# Mutations at the interface between a minibinder and ribosomal protein uS17

The target was bacterial uS17, a protein of the small ribosomal subunit. Its site comprised a set of strands and neighbouring loops, faced by a helical minibinder of 85 residues.

Target sequence: MTKRKAKKTELGVVTSDKMPKTIIVKVERRVKHPVFGKFINRFTIYKAHDETEQAQTGDLVEIAETKPYSKTKKFRLIKIVKKYEAIEENTAAAPETAGTPQAAASSQGDVQL

Starting binder: SIEEYRRFWRLYRDELRRLMRERLGMDDDMIDLVMEQVEIDIEIGIEPVETLRMMRGSVVGVDEDDWLEVVEIMAARRDRFRASQ

Predicted complex (target, then binder):
Amino acid sequence: MTKRKAKKTELGVVTSDKMPKTIIVKVERRVKHPVFGKFINRFTIYKAHDETEQAQTGDLVEIAETKPYSKTKKFRLIKIVKKYEAIEENTAAAPETAGTPQAAASSQGDVQL
Amino acid sequence: SIEEYRRFWRLYRDELRRLMRERLGMDDDMIDLVMEQVEIDIEIGIEPVETLRMMRGSVVGVDEDDWLEVVEIMAARRDRFRASQ
């Protein structure tokens, strides 16, 4: 009998890398809601070990099931499939908090502002 | 109605976060993902408790019986909220 070395693996996006050697990975799939008939996003949320701290928030990564590191950390990082490009909505580069005046009495005080 | 779901959510989202942190051992980054999903689903007409039921098994490492216990607490809150409307 040939036994395949198949550990459960998942492909997902890193949503947090704030914890030491730990990433939160979101695995998304689109499913049809059984009652409403609408397509909705379903997420499976994994906590995975990143020994070398190579993964960043936004990266597309592959993770694999392993012996538990803790109650909630049962996966480990295998590889980064695609590095995240943090250029589309970089709030640090273009924060425009003063771009539009925050008029506290803008609408109810006068219809024509 | 969507506005009813929004009102329920405003009243009880902080309790849900506490339950997820304290009873389920979830950190805030994991909790934020769940909260976001509930908010998205409200806007397409799905009540928060139903979203939580659908997310059973969606947070790896969280005991599913503990998850369902949290869902039942929130369902009791929803039922009382509806009775008070």

All structures, and all judgements of whether a mutation strengthened, weakened or maintained binding, came from computation rather than measurement. Each design was compared with the baseline, the best binder up to that point. Mutations always refer to the binder.

## E50Q+S58T

E50Q+S58T ranked worse than the starting binder. Binder T58 kept the backbone pairing with target I45 but lost serine's hydrogen bond to the target F43 backbone, while Q50 gave up a faint contact with target H33. Threonine's branching may have misdirected the hydroxyl, although neither mutation was isolated.

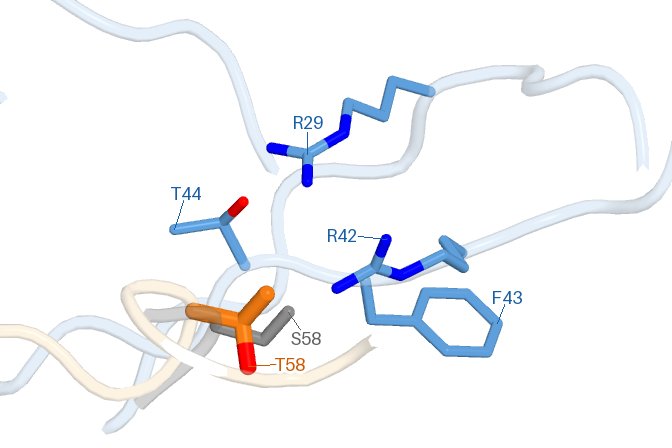
S58T beside target R29, R42, F43 and T44, with the old side chain gray, the new one orange and target residues blue. Only one of the repeated predictions is pictured each time, with dashes for its possible hydrogen bonds; the text goes by what most predictions agree on, which may be fewer bonds.

## D27R+Q37W

Predicted affinity was far lower with D27R+Q37W. Binder D27 had formed a salt bridge with target K47, and Q37 had rested against target F43. The variant could not be placed reliably, so repulsion between positive charges and crowding by tryptophan remained inferences.

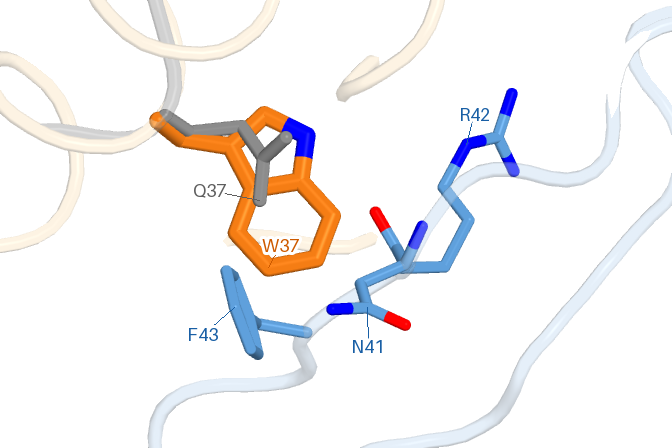
Q37W, laid onto the earlier pose, with target N41, R42 and F43.

## M54S+G57L

M54S+G57L was expected to hurt greatly, and its binding position was uncertain. Binder M54 had lain against target H33 and I40, while G57 had grazed target T44. Lost methionine packing, or a bulky leucine in a loop suited to glycine, could have been responsible.

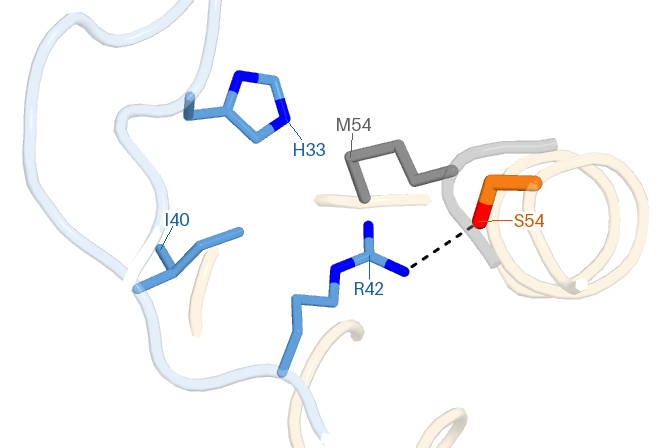
M54S with target H33, I40 and R42.

## D27Y+L33E

The D27Y+L33E design ranked worse and yielded no dependable complex. It removed the charge that had paired with target K47 and put a carboxylate where leucine had met target T15 and I45. Burying charge on that largely nonpolar patch was probably costly.

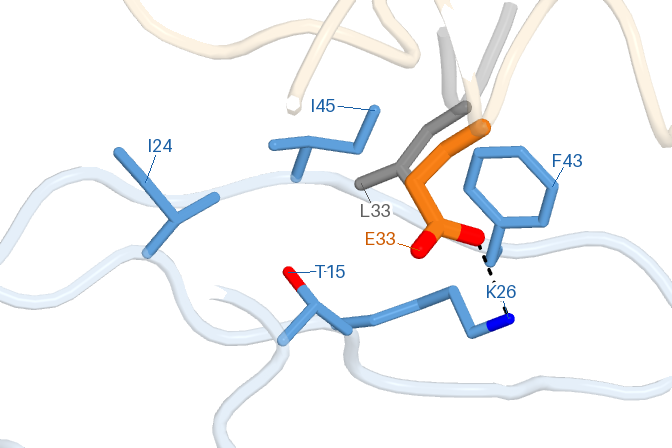
L33E with target T15, I24, K26, F43 and I45.

## L33A+I44S

L33A+I44S lowered predicted affinity and left the pose unresolved. Alanine was presumably too short to replace leucine against target T15 and I45. Binder I44 had hydrogen-bonded to target K38 through its backbone, so that contact did not explain any cost of serine.

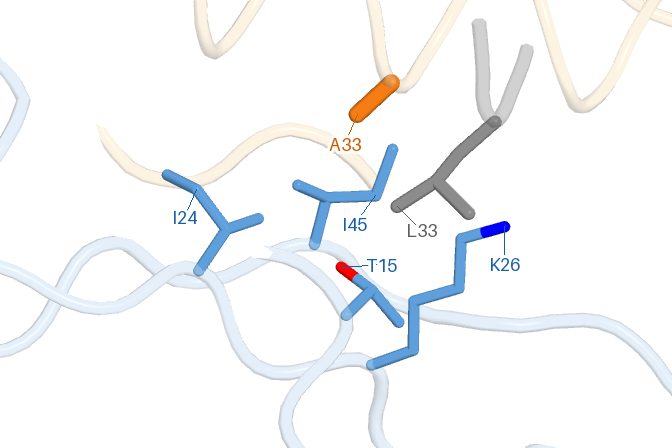
L33A with target T15, I24, K26 and I45.

## D29E+V59G

With D29E+V59G, the binder ranked far worse and had no reliable placement. Binder D29 had made a hydrogen bond to target S16 and a salt bridge to target K18. Binder V59 had only brushed target I45, but glycine may have loosened the loop between S58 and V60, both of which paired with that residue's backbone.

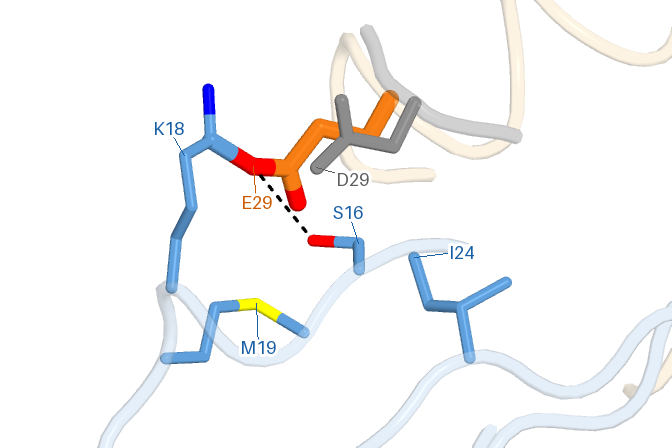
D29E with target S16, K18, M19 and I24.

## M30W

M30W alone sharply reduced predicted affinity. The flexible methionine in binder helix 2 had fitted against target I24 and I45. No trustworthy pose emerged with tryptophan, suggesting that its rigid ring was too large for this hydrophobic patch.

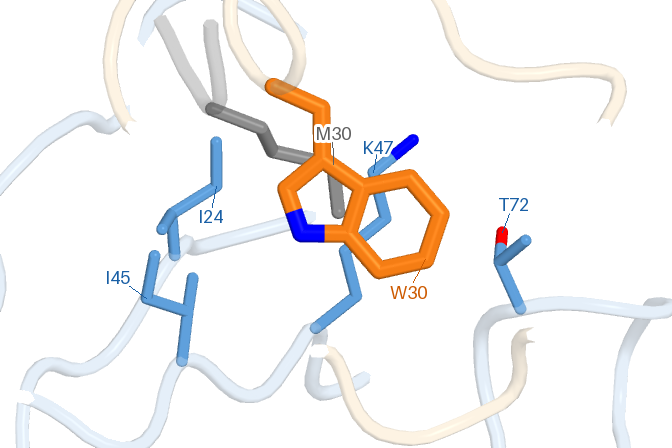
M30W with target I24, I45, K47 and T72.

## S58H+V60F

S58H+V60F ranked far worse, with no convincing arrangement on the target. Both original residues had formed backbone hydrogen bonds with target I45, and binder V60 had also nestled against target I45 and Y46. Such pairing requires close approach, which the two rings may have prevented.

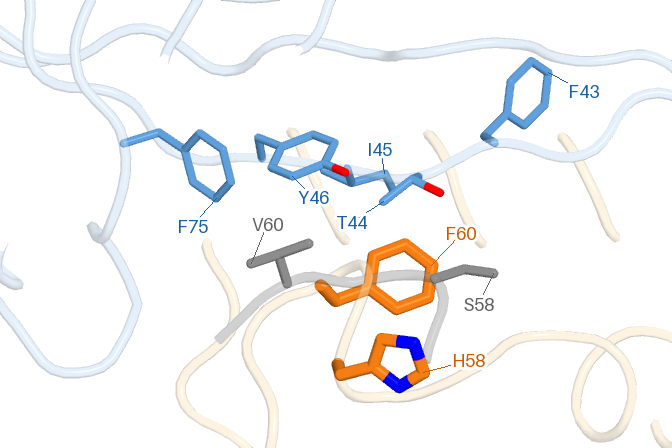
S58H+V60F, laid onto the earlier pose, with target F43, T44, I45, Y46 and F75.

## M30L+I46D

M30L+I46D was expected to hurt substantially, and the complex could not be modelled with confidence. Branched leucine may have fitted target I24 and I45 less well than methionine. Alternatively, aspartate may have been a poor partner for the ring of target F36, which binder I46 had contacted.

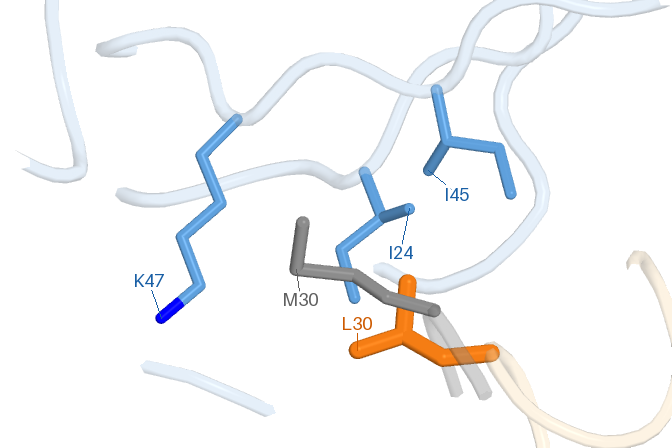
M30L with target I24, I45 and K47.

## D29E+I40M

D29E+I40M ranked better and became the baseline. Binder I40 had made no lasting target contact, whereas M40 reached target F43. Binder E29 still touched target S16 but lost both the hydrogen bond to it and the salt bridge to target K18. Methionine against the aromatic ring plausibly outweighed these losses. The result also pointed to V59G as the likelier liability in D29E+V59G.

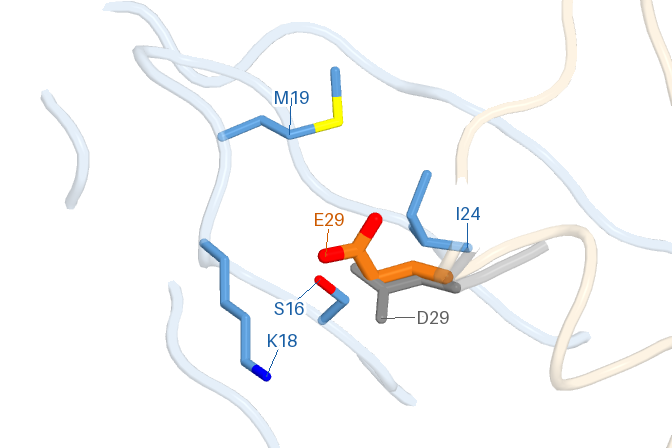
D29E beside target S16, K18, M19 and I24.

## E29D+D66E

Predicted affinity rose with E29D+D66E, and both mutations were carried forward alongside M40. The restored aspartate recovered its hydrogen bond to target S16 and its salt bridge to target K18. Binder position 66, in helix 4, had no persistent target contact before or after, although an indirect contribution could not be excluded.

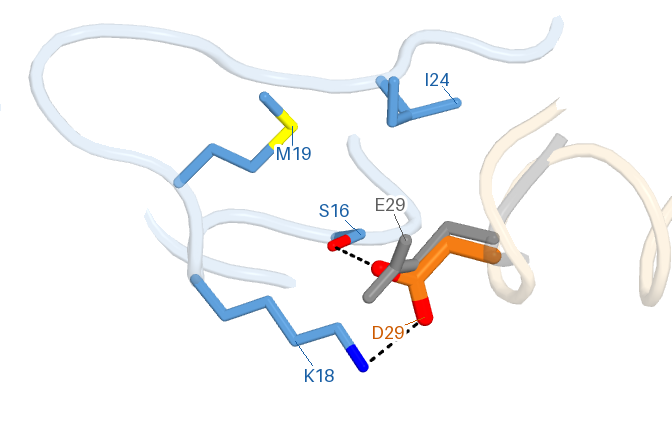
E29D with target S16, K18, M19 and I24.

## E36D+M54E

E36D+M54E ranked far below the new baseline. Binder E36 had formed a salt bridge with target K26 and leaned on target F43, and the shorter aspartate did neither. Binder E54 gained a hydrogen bond to target H33 and a salt bridge to target R42, residues that methionine had simply rested against. These gains apparently failed to offset the lost reach or the cost of partly burying a charge.

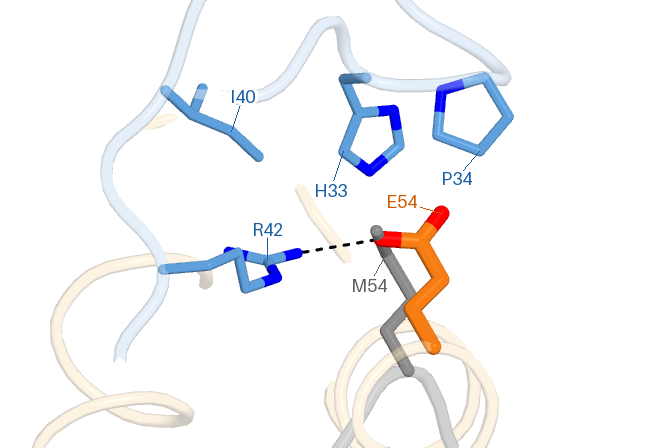
M54E with target H33, P34, I40 and R42.

## Q37F+G45W

For Q37F+G45W, predicted affinity was much lower. In the baseline, binder Q37 hydrogen-bonded to the backbone of target N41 and F43. Phenylalanine could not, and lay instead against target K26, F43 and I45, while binder W45 made fuller contact with target F36. Meanwhile binder M30 lost target I45, and binder E36 lost target F43. The added bulk seemed to displace more useful interactions.

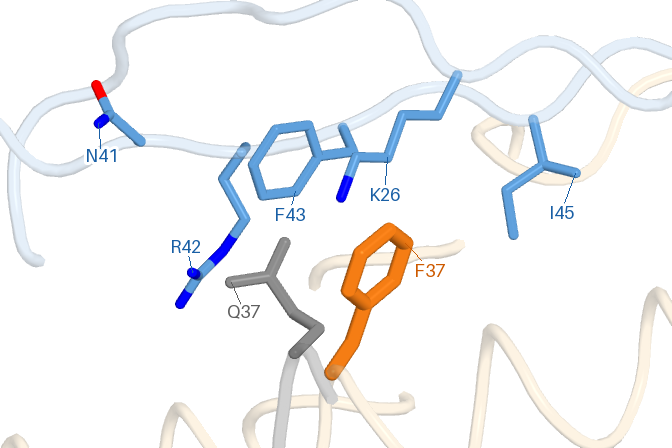
Q37F with target K26, N41, R42, F43 and I45.

## D29E+Q37N

D29E+Q37N was expected to help and became the baseline. The shorter amide of binder N37 kept the bonds to the backbone of target N41 and F43 and added a hydrogen bond to target R42. Binder E29 again gave up the polar bonds to target S16 and K18. The contacts suggested asparagine as the source of the gain, but it was not tested alone.

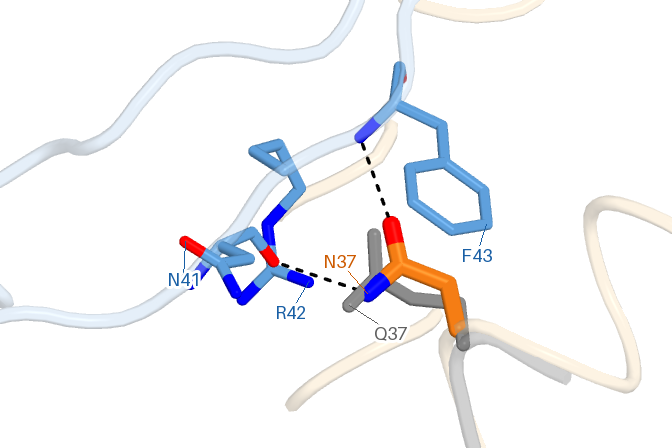
Q37N with target N41, R42 and F43.

## E36V+E50L

E36V+E50L ranked worse. Binder V36 retained contact with target F43, L50 settled against target H33 and F36, and binder M55 gained contact with target R42. This extra packing did not explain the decline; removing two negative charges near a basic target surface was one possible cause.

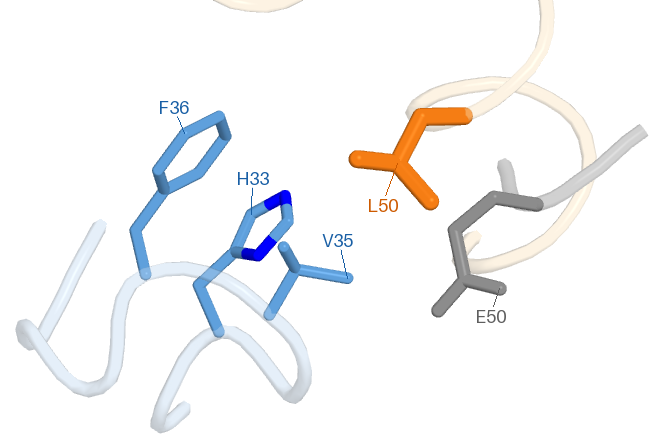
E50L with target H33, V35 and F36.

## D41A

The single mutation D41A gave far lower predicted affinity. Alanine removed the carboxylate that had formed a salt bridge with target R42, and no well-defined pose remained. That charge pair therefore appeared to be an important anchor for binder helix 2.

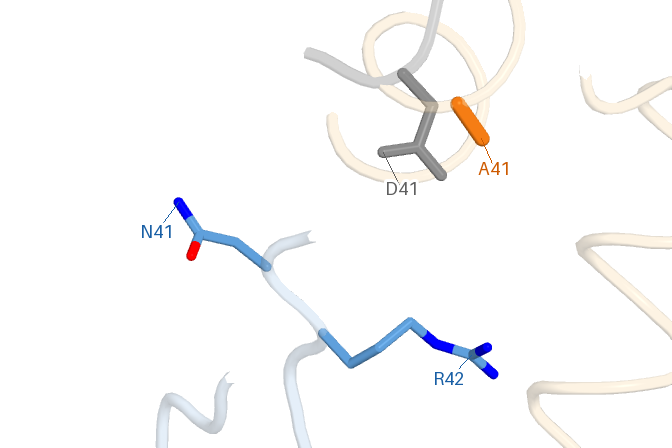
D41A with target N41 and R42.

## L33I+T51V

L33I+T51V was expected to hurt considerably. Binder I33 kept target T15, F43 and I45 but lost K26, and V51 lost a marginal contact with target R42. Although binder V60 gained packing with target I45, binder E36 left target F43, and N37 lost its hydrogen bonds to target N41 and R42. Branching nearer the backbone at position 33 may have shifted helix 2, though T51V could also have contributed.

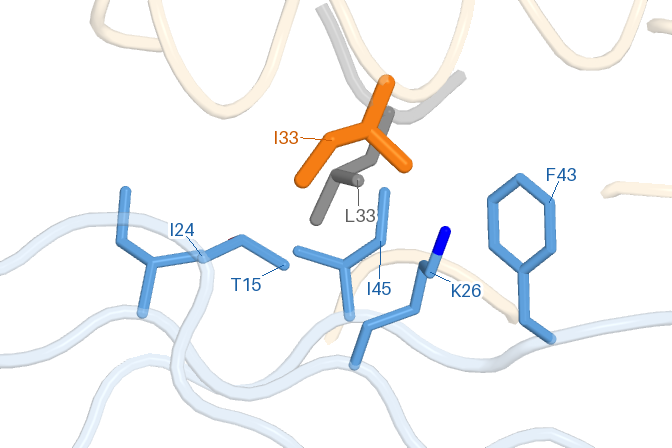
L33I with target T15, I24, K26, F43 and I45.

## V34F+S58L

The V34F+S58L design ranked far worse and could not be positioned with certainty. Binder V34 had only skimmed target I45, whose backbone was paired with binder S58. Enlarging both side chains probably crowded this closely fitted strand.

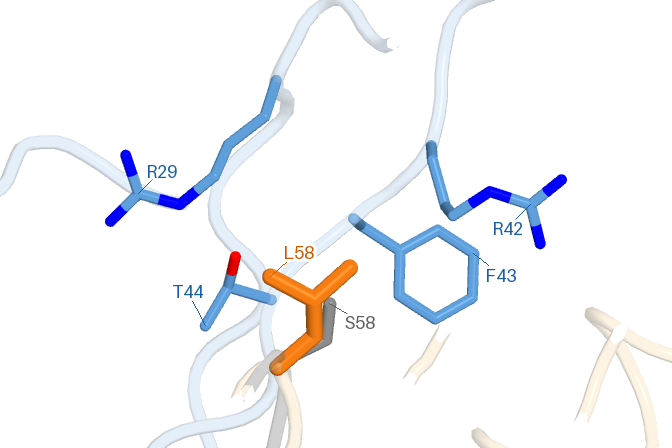
S58L with target R29, R42, F43 and T44.

## M54T

M54T raised predicted affinity and was retained. In binder helix 3, it exchanged methionine's packing against target H33 and I40 for a hydrogen bond to target R42, while binder N37 lost its own bond to that arginine. A compact, neutral partner for the arginine seemed to suit this position. Serine and glutamate had fared much worse here, but each had been accompanied by another mutation.

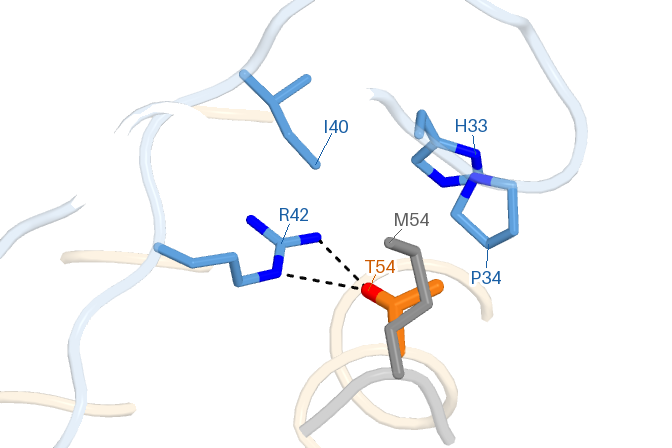
M54T with target H33, P34, I40 and R42.

## The resulting binder and the target's preferences

The best design overall carried D29E+Q37N+I40M+M54T+D66E. It ranked far better than the starting binder, and its interface was predicted with confidence.

Final binder: SIEEYRRFWRLYRDELRRLMRERLGMDDEMIDLVMENVEMDIEIGIEPVETLRTMRGSVVGVDEDEWLEVVEIMAARRDRFRASQ

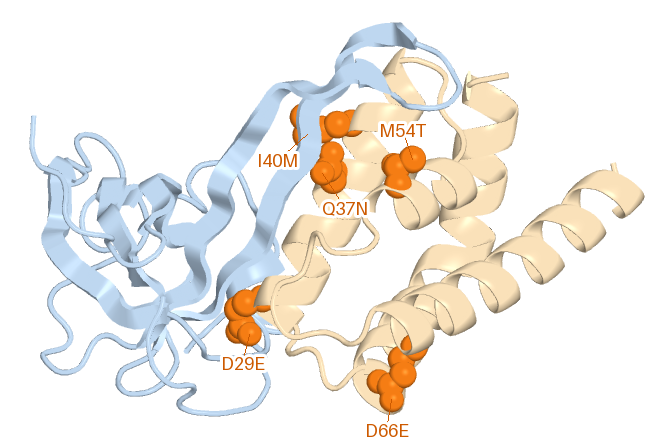
The final complex, with the target pale blue, the binder pale orange and side chains that differ from the start as orange spheres.

The predictions favored moderately sized hydrophobic side chains along binder helix 2: M30 against target I24 and I45, L33 against target T15, K26, F43 and I45, and M40 against target N41 and F43. Binder E36 also met target F43, while binder I44 and I46 extended the packing to target H33, F36, K38 and I40.

The favored polar contacts centred on target R42, which took a salt bridge from binder D41 and a hydrogen bond from T54. A small amide at binder position 37 engaged the adjacent target backbone, D27 paired with target K47, and the loop residues S58 and V60 bonded to the backbone of target I45. Binder position 29 accepted either acidic residue in improved designs.

The predictions argued most directly against tryptophan at binder position 30 and loss of the carboxylate at 41. Less certainly, because the mutations came in pairs, they disfavored aromatic rings at 37, replacements for L33 or E36, and added bulk or flexibility in the loop from 57 to 60. Extra packing did not raise predicted affinity when it came at the expense of bonds to the target's backbone.